Client: A lone tryptophan sits on a helix at the binding site of my target, an ArsR family transcriptional regulator from Halobacteria.

The target sequence: MEQNDLTDVDNAILDELRGGRATKGALVDWTGYSRNSVYNRLEVLEAAGHVTCVHDGTRLFELRDDPRDE

My starting minibinder, 82 residues long: MSALFREMARRMREVLAEAERNGEDPEVTVRRFYRVLRDYLRAAGSRVEESDLFYSIAYILDFADSDAEAVRQMRALLEAAQ

Backbone model:
């Protein structure tokens, strides 16, 4: 997905994941955005290949490719 | 169990002890748990230990029915894991 398609929630999620892995609930707490917003944008970012879940039991997410870097 | 993971668990126990001493609001305690988790995940990177204990900690924080329940479950878990 292109950089112009990113929301403020997307930018906050990507910023946190540049620092390390995170669970869904951690991202909600750290970004301060609503659970629904974070969960919805995580699904979009995962579907686009920018983040990946590396442990399904904890739903631990990792940055795969930051769309802002190109 | 790595030194980083042991330190994370120790800090979680310190958060609990301080919360009990101070009668801390569970919402504040859960936020402090998430801060400890953040420090660990940033330090561990790809070396995160996916142990039963790590899995239980992450699950409690994300899925407990309330912040008060998260604190109760975390206390029980960390006492059992000593």
């Amino acid at each position: 997905m292109e950089q112009n398609d990113l929301t403020d929630v997307d930018n906050a999620i990507l910023d946190e994941l540049r620092g390390g892995r995170a669970t869904k609930g951690a991202l909600v707490d750290w970004t301060g955005y609503s659970r629904n917003s974070v969960y919805n944008r995580l699904e979009v970012l995962e579907a686009a290949g920018h983040v990946t879940c590396v442990h399904d039991g904890t739903r631990l997410f990792e940055l795969r490719d930051d769309p802002r870097d190109e | 169990m790595s030194a980083l993971f042991r330190e994370m668990a120790r800090r979680m126990r310190e958060v609990l002890a301080e919360a009990e001493r101070n009668g801390e609001d569970p919402e504040v305690t859960v936020r402090r748990f998430y801060r400890v988790l953040r420090d660990y995940l940033r330090a561990a990177g790809s070396r995160v230990e996916e142990s039963d204990l790590f899995y239980s900690i992450a699950y409690i924080l994300d899925f407990a029915d309330s912040d008060a329940e998260a604190v109760r479950q975390m206390r029980a878990l960390l006492e059992a894991a000593q």

Consultant: Every structure and outcome here is a computer prediction, not a measurement. At the start, the binder's helix 2 lies against target Glu16, Arg21 and the helix bearing that tryptophan, Trp30. Its helix 3 meets target Thr23, Gly25, His55 and Thr58. Each round mutates the best binder so far, the incumbent, and is judged against it.

Client: Binder Leu41 rests against target Arg21, which binder Ser46, in a loop, only grazes. For L41M/S46R, which way does binding move, if at all?

Consultant: Downward: predicted binding deteriorates sharply. No reliable pose emerges, so contacts cannot explain the loss, and neither mutation can be singled out.

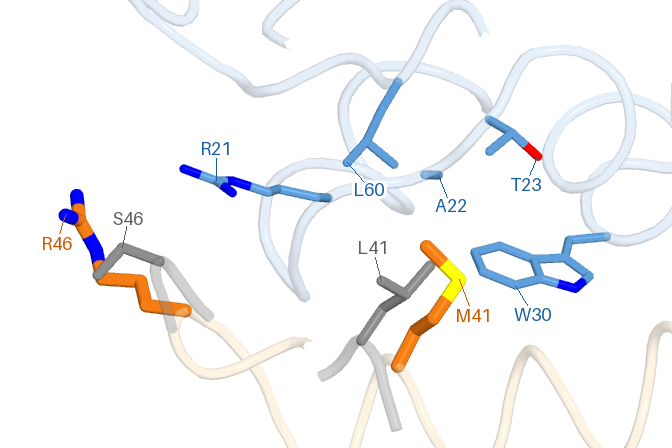
L41M/S46R near target Arg21, Trp30 and Leu60, with old side chains gray, new ones orange and target residues blue. In every panel, a dashed line is a polar contact in that particular model; a bond that most other predictions lack is treated as absent in the text.

Client: What happens to binding with L41M alone, at that same contact with target Arg21?

Consultant: It likely stays put, so the start remains the incumbent. Binder Met41 still lies against Arg21, suggesting that one greasy side chain can stand in for another. Binder Glu50 gains a salt bridge to Arg21, and binder Arg42 hydrogen-bonds to the backbone of target Glu16 and Gly19, without evident benefit.

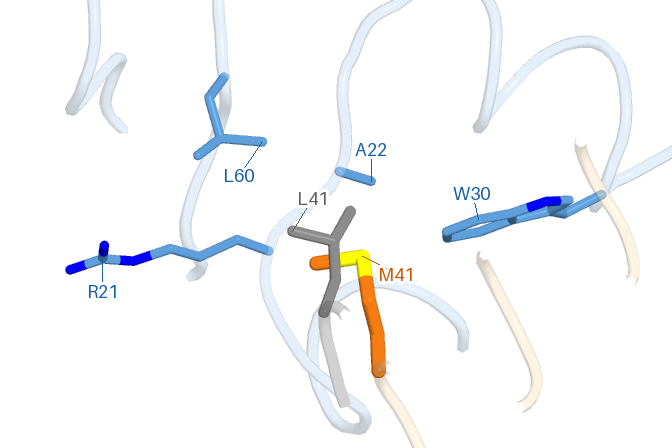
L41M beside target Arg21, Ala22, Trp30 and Leu60.

Client: L41M/M74I also changes binder Met74, in helix 4, which has no steady target contact. Would you rate the pair positive, negative or null for affinity?

Consultant: Negative, most likely, with no dependable pose. Since L41M alone is neutral, suspicion falls on M74I, whose branched side chain may disturb the binder's own packing.

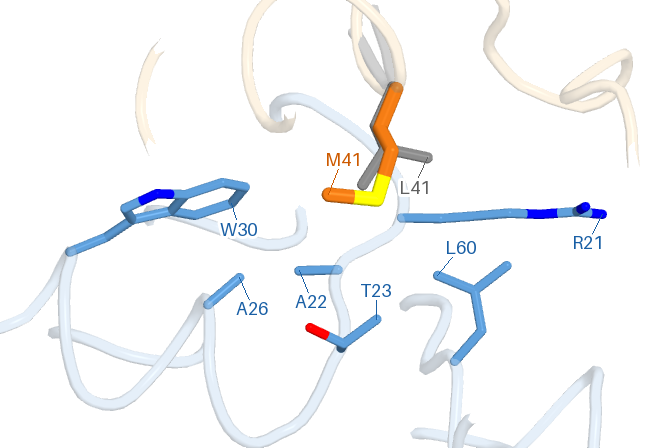
L41M, from L41M/M74I, near target Arg21, Ala26 and Trp30.

Client: Binder Arg42, in helix 2, forms a salt bridge with target Glu16. Is the effect of R42H on affinity positive, negative or null?

Consultant: Negative, by prediction, and the binder's placement becomes uncertain. Histidine is shorter and mostly uncharged, so it probably gives up a bridge that this starting interface relies on.

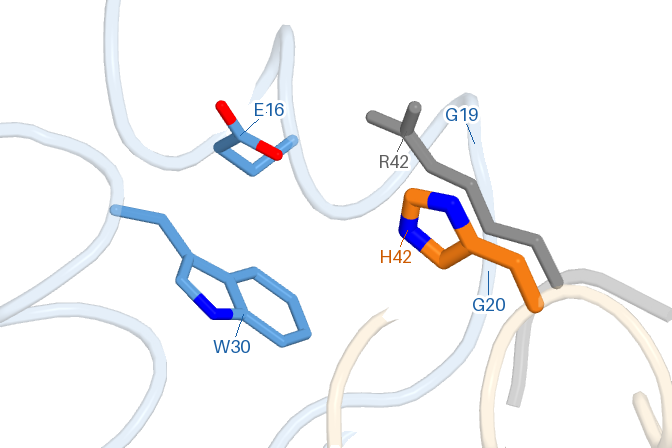
R42H near target Glu16, Gly19, Gly20 and Trp30.

Client: In helix 3, binder Ala58 touches target Thr58, while binder Phe63 has no lasting target contact. What would you expect A58I/F63N to do to binding strength, if anything?

Consultant: Probably strengthen it greatly, and this becomes the incumbent. Binder Ile58 reaches both Thr23 and Thr58 of the target, and binder Phe54 now meets target Leu60. The new Asn63 makes no steady contact. Isoleucine plausibly fills space between the threonines that alanine leaves empty, though the gain belongs to the pair.

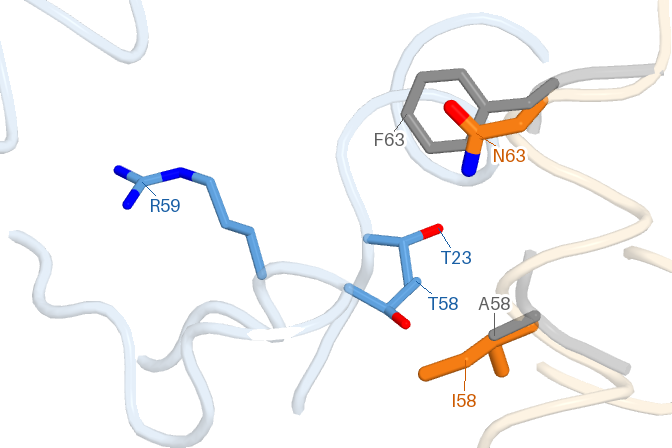
A58I/F63N with target Thr23, Thr58 and Arg59.

Client: Binder Arg42 now touches target Gly19 as well as bridging to Glu16, and binder Ile58 sits against both threonines. Estimate whether R42H/I58T improves, impairs or maintains binding.

Consultant: It likely maintains it, and the incumbent stays. Binder His42 rests on target Gly19 and hydrogen-bonds to its backbone. The binder's new Thr58 keeps both threonine contacts, and its Phe54 gains one with target Thr58. Threonine's branched shape may mimic isoleucine, while the backbone bond may offset the missing bridge.

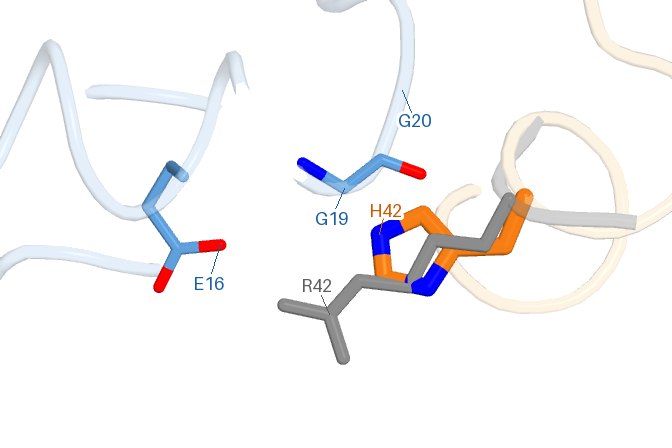
R42H, from R42H/I58T, beside target Glu16, Gly19 and Gly20.

Client: Binder Arg31 just brushes target Asp29, as binder Tyr59 does target Thr58. For R31K/Y59W, what is the direction of any change in binding?

Consultant: No directional change is predicted, so neither mutation is kept. Binder Lys31 makes a salt bridge with Asp29, while binder Trp59 has no stable target contact. The bridge may be worth little in competition with water, or the two effects may cancel.

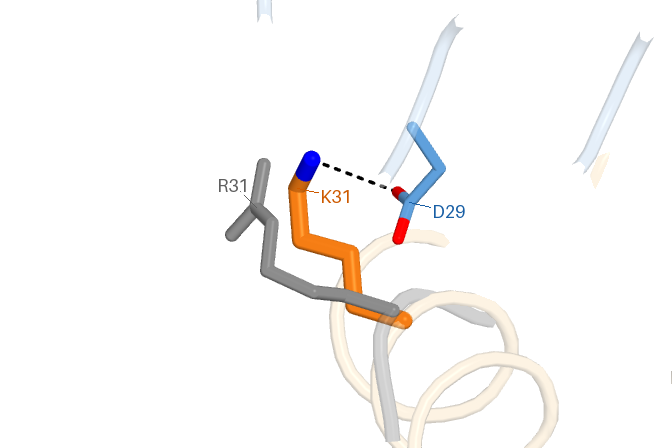
R31K, from R31K/Y59W, beside target Asp29.

Client: R42Y/F54Y replaces the binder's arginine at target Glu16 and Gly19, and its phenylalanine at target Leu60. What happens to binding?

Consultant: It likely goes down a long way, leaving no trustworthy pose. Tyrosine cannot supply arginine's charge, and an added hydroxyl may sit badly beside the nonpolar Leu60. Either or both could be responsible.

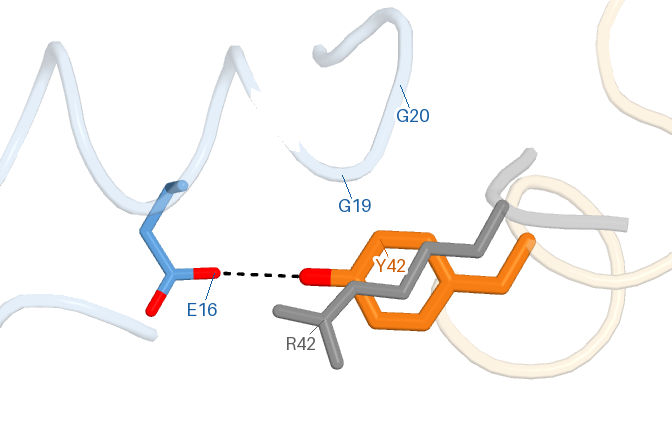
R42Y, from R42Y/F54Y, near target Glu16, Gly19 and Gly20.

Client: Binder Phe33 is in helix 2 but makes no steady contact with the target. Rate F33L as positive, negative or null for affinity.

Consultant: Negative, most likely. The leucine makes no steady contact either, so the interface offers no explanation. Perhaps the ring helps support helix 2 within the binder.

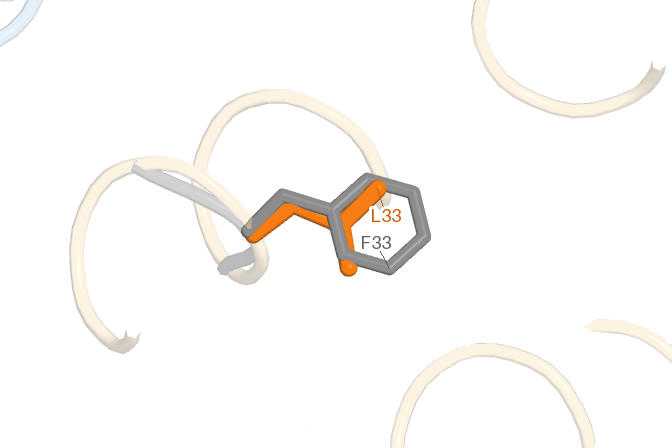
F33L, with no target residue close enough to draw.

Client: Back to binder Arg42 and its contacts with target Glu16 and Gly19: is the effect of R42L positive, negative or null?

Consultant: Strongly negative for predicted affinity, with no settled pose. Leucine's side chain offers neither arginine's salt bridge nor the hydrogen bond that histidine can make, which suggests this spot needs a suitably placed polar group.

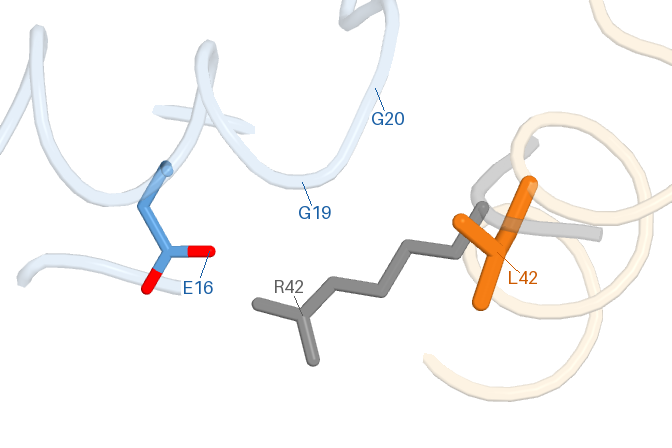
R42L near target Glu16, Gly19 and Gly20.

Client: Binder Leu41 leans on target Arg21, and binder Tyr55 on target His55. What do you expect L41A/Y55Q to do to binding strength?

Consultant: Probably weaken it severely; the complex has no convincing arrangement. Alanine shortens one nonpolar side chain and glutamine removes an aromatic ring, so both helices may lose packing, in shares I cannot separate.

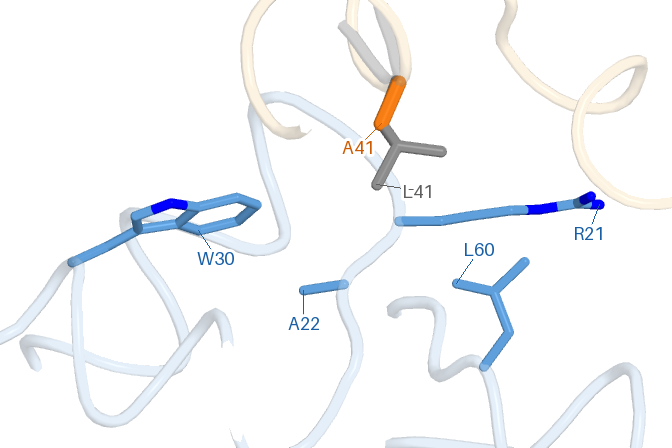
L41A, with the variant laid onto the incumbent's pose, near target Arg21, Trp30 and Leu60.

Client: Binder Tyr34 lies over target Gly25, Ala26 and Asp29, and its backbone hydrogen-bonds to target Trp30. Does Y34L improve, impair or maintain binding, in your estimate?

Consultant: It likely impairs it badly, and no reliable pose remains. Glycine and alanine leave a shallow patch on the target helix, which a broad, flat ring probably covers better than a branched leucine.

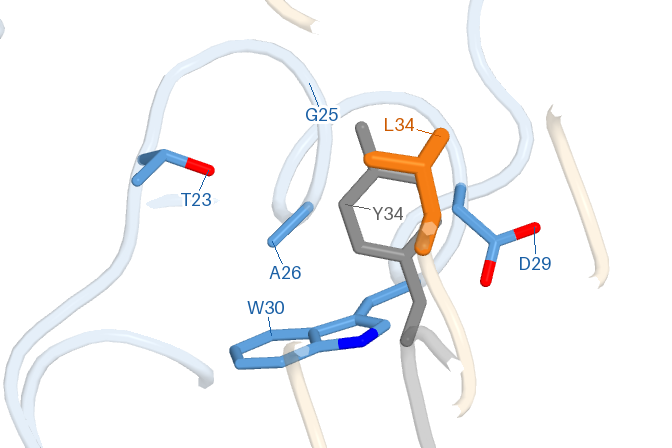
Y34L against target Gly25, Ala26, Asp29 and Trp30.

Client: F54V/Y55L replaces the binder's neighboring rings that touch target Leu60 and His55, respectively. Which direction does binding take, if any?

Consultant: Downward: modelled binding deteriorates steeply, without a dependable pose. The smaller side chains may fail to reach across from helix 3 to the target's strands, though their separate effects are unknown.

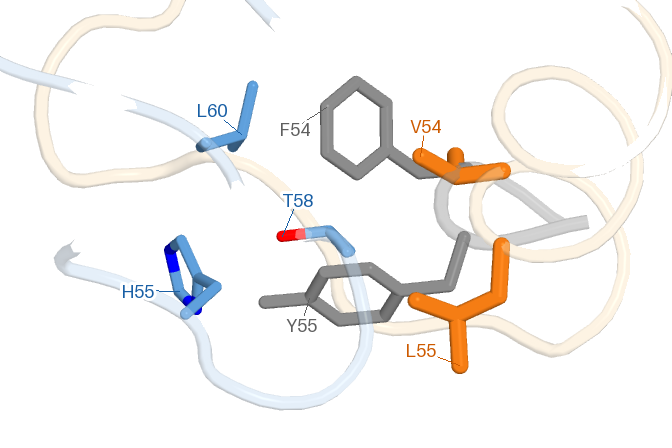
F54V/Y55L near target His55, Thr58 and Leu60.

Client: Binder Leu41 still contacts target Arg21, and binder Ala70, in helix 4, has no regular partner on the target. What happens to binding with L41M/A70T?

Consultant: It likely goes up, and both mutations join the incumbent. Binder Met41 touches target Arg21 and Trp30, while binder Thr70 makes no steady contact. Binder Leu37 also meets Trp30, binder Glu50 bridges to Arg21, and binder Ile58 takes over from Phe54 against target Leu60. Flexible methionine may fit better around the tryptophan, but L41M alone is neutral in the starting design, so the gain may depend on A70T or on A58I/F63N.

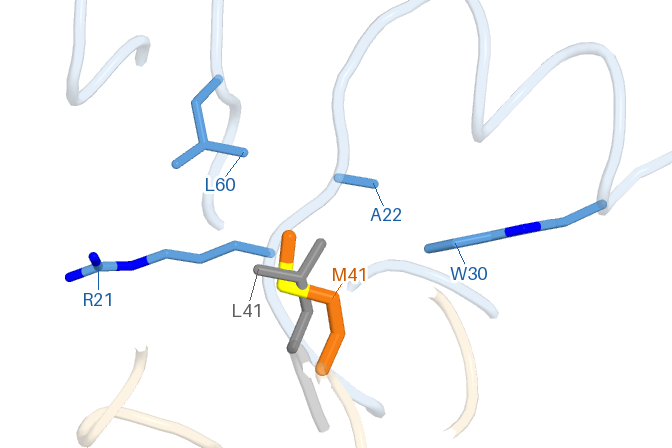
L41M, from L41M/A70T, near target Arg21, Trp30 and Leu60.

Client: Binder Phe54 now only skims target Leu60, and binder Tyr59 lightly touches target Gly57 and Thr58. How do you rate F54Y/Y59M for affinity: positive, negative or null?

Consultant: Very negative, most likely, with no clear pose. Such light contacts hardly explain it. Both variants carrying F54Y fare badly, hinting that the hydroxyl is unwelcome, but each includes a second mutation.

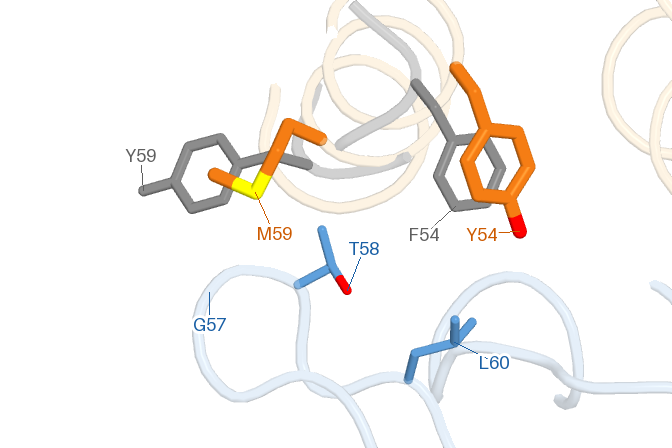
F54Y/Y59M near target Gly57, Thr58 and Leu60.

Client: In the incumbent, the binder's loop residue Ser46 has no persistent target contact. Is the effect of S46R on affinity positive, negative or null?

Consultant: Positive, as predicted here, making this the incumbent. Binder Arg46 lies against target Glu62 and forms a salt bridge with it, apparently spanning a gap that serine cannot. Yet L41M/S46R does badly in the starting design, so the benefit probably depends on the other mutations gathered since.

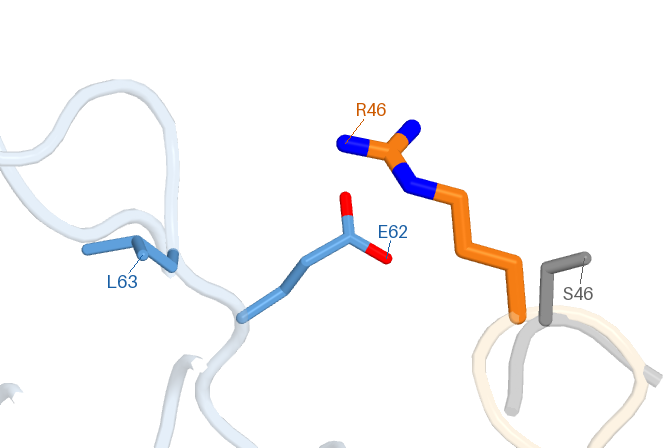
S46R beside target Glu62 and Leu63.

Client: Binder Asp62, in helix 3, nestles against target Thr23 and hydrogen-bonds to it and to the backbone of target Lys24 and Gly25. What should D62E do to binding strength, if anything?

Consultant: Probably weaken it drastically, with no credible pose. Aspartate seems to cap the start of the target helix, where backbone amides lack partners. Glutamate keeps the charge, but its extra carbon probably pushes the carboxylate out of position.

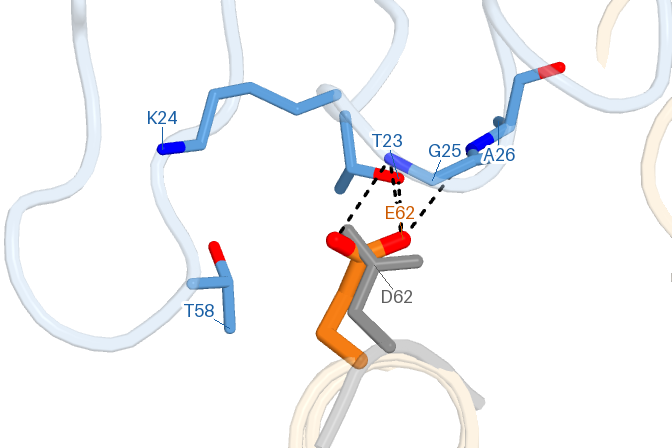
D62E near target Thr23, Lys24, Gly25 and Ala26.

Client: Binder Arg38 bridges to target Glu16 and lies along target Trp30. Would you estimate that R38E improves, impairs or maintains binding?

Consultant: It likely impairs it heavily, and the binder has no assured placement. The charge reversal presumably turns attraction to Glu16 into repulsion, while the shorter side chain covers less of the tryptophan.

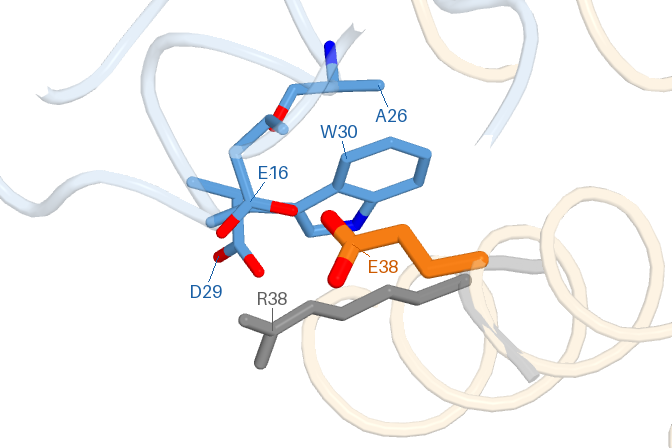
R38E, laid onto the incumbent's pose, near target Glu16, Asp29 and Trp30.

Client: Binder Arg31 scarcely reaches target Asp29, while binder Tyr34 covers target Gly25, Ala26 and Asp29 and keeps its backbone bond to Trp30. For R31K/Y34H, indicate the direction of any change.

Consultant: Downward: computed binding deteriorates greatly, and no firm pose results. R31K is tolerated alongside Y59W, so Y34H is the likelier cause. Histidine's smaller, more polar ring may, like leucine, cover that patch poorly.

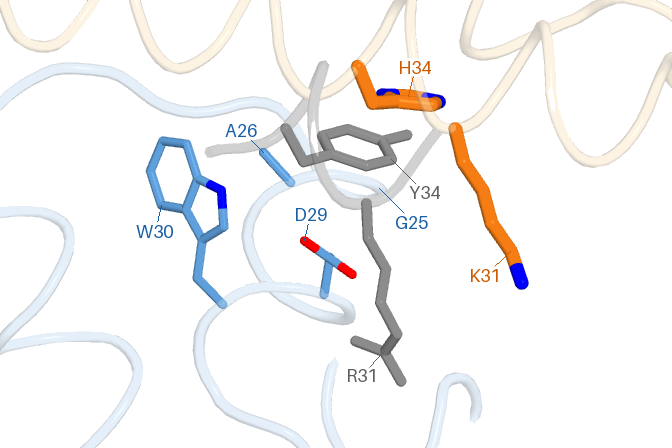
R31K/Y34H near target Gly25, Ala26, Asp29 and Trp30.

Client: Which design comes out best overall?

Consultant: The incumbent carrying L41M/S46R/A58I/F63N/A70T. Its predicted binding is far better than the start's, and its interface is modelled with confidence.

Its sequence: MSALFREMARRMREVLAEAERNGEDPEVTVRRFYRVLRDYMRAAGRRVEESDLFYSIIYILDNADSDAETVRQMRALLEAAQ

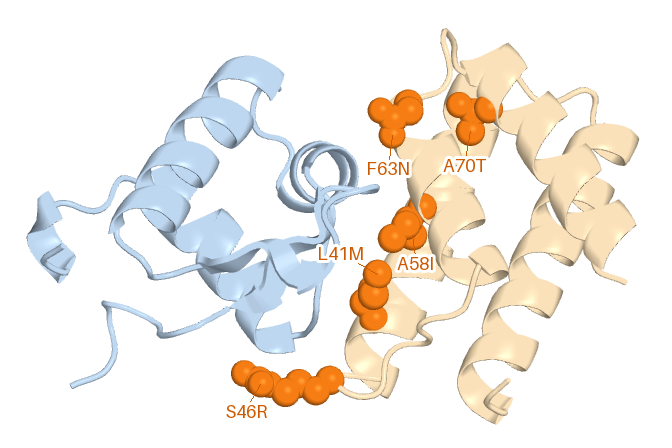
The whole final complex, target pale blue and binder pale orange, with side chains that differ from the start as orange spheres.

Client: So what does this target want from a binder?

Consultant: On helix 2, the predictions favor a broad ring, Tyr34, over target Gly25 and Ala26, with binder Leu37, Arg38 and Met41 gathered around target Trp30. They favor complementary charges too: binder Arg38 and Arg42 for target Glu16, binder Glu50 for target Arg21 and, with the other mutations in place, binder Arg46 for target Glu62.

On helix 3, they favor a branched residue such as Ile58 between target Thr23 and Thr58, the binder's Phe54 and Tyr55 rings facing the target's strands, and the short binder Asp62 at the backbone of target Lys24 and Gly25.

Within the binder, they argue against lengthening Asp62, reversing the charge of Arg38, shrinking Tyr34 or Phe33, and putting leucine at position 42. They also favor judging each mutation in context, since the same change can fare differently as the rest of the binder changes.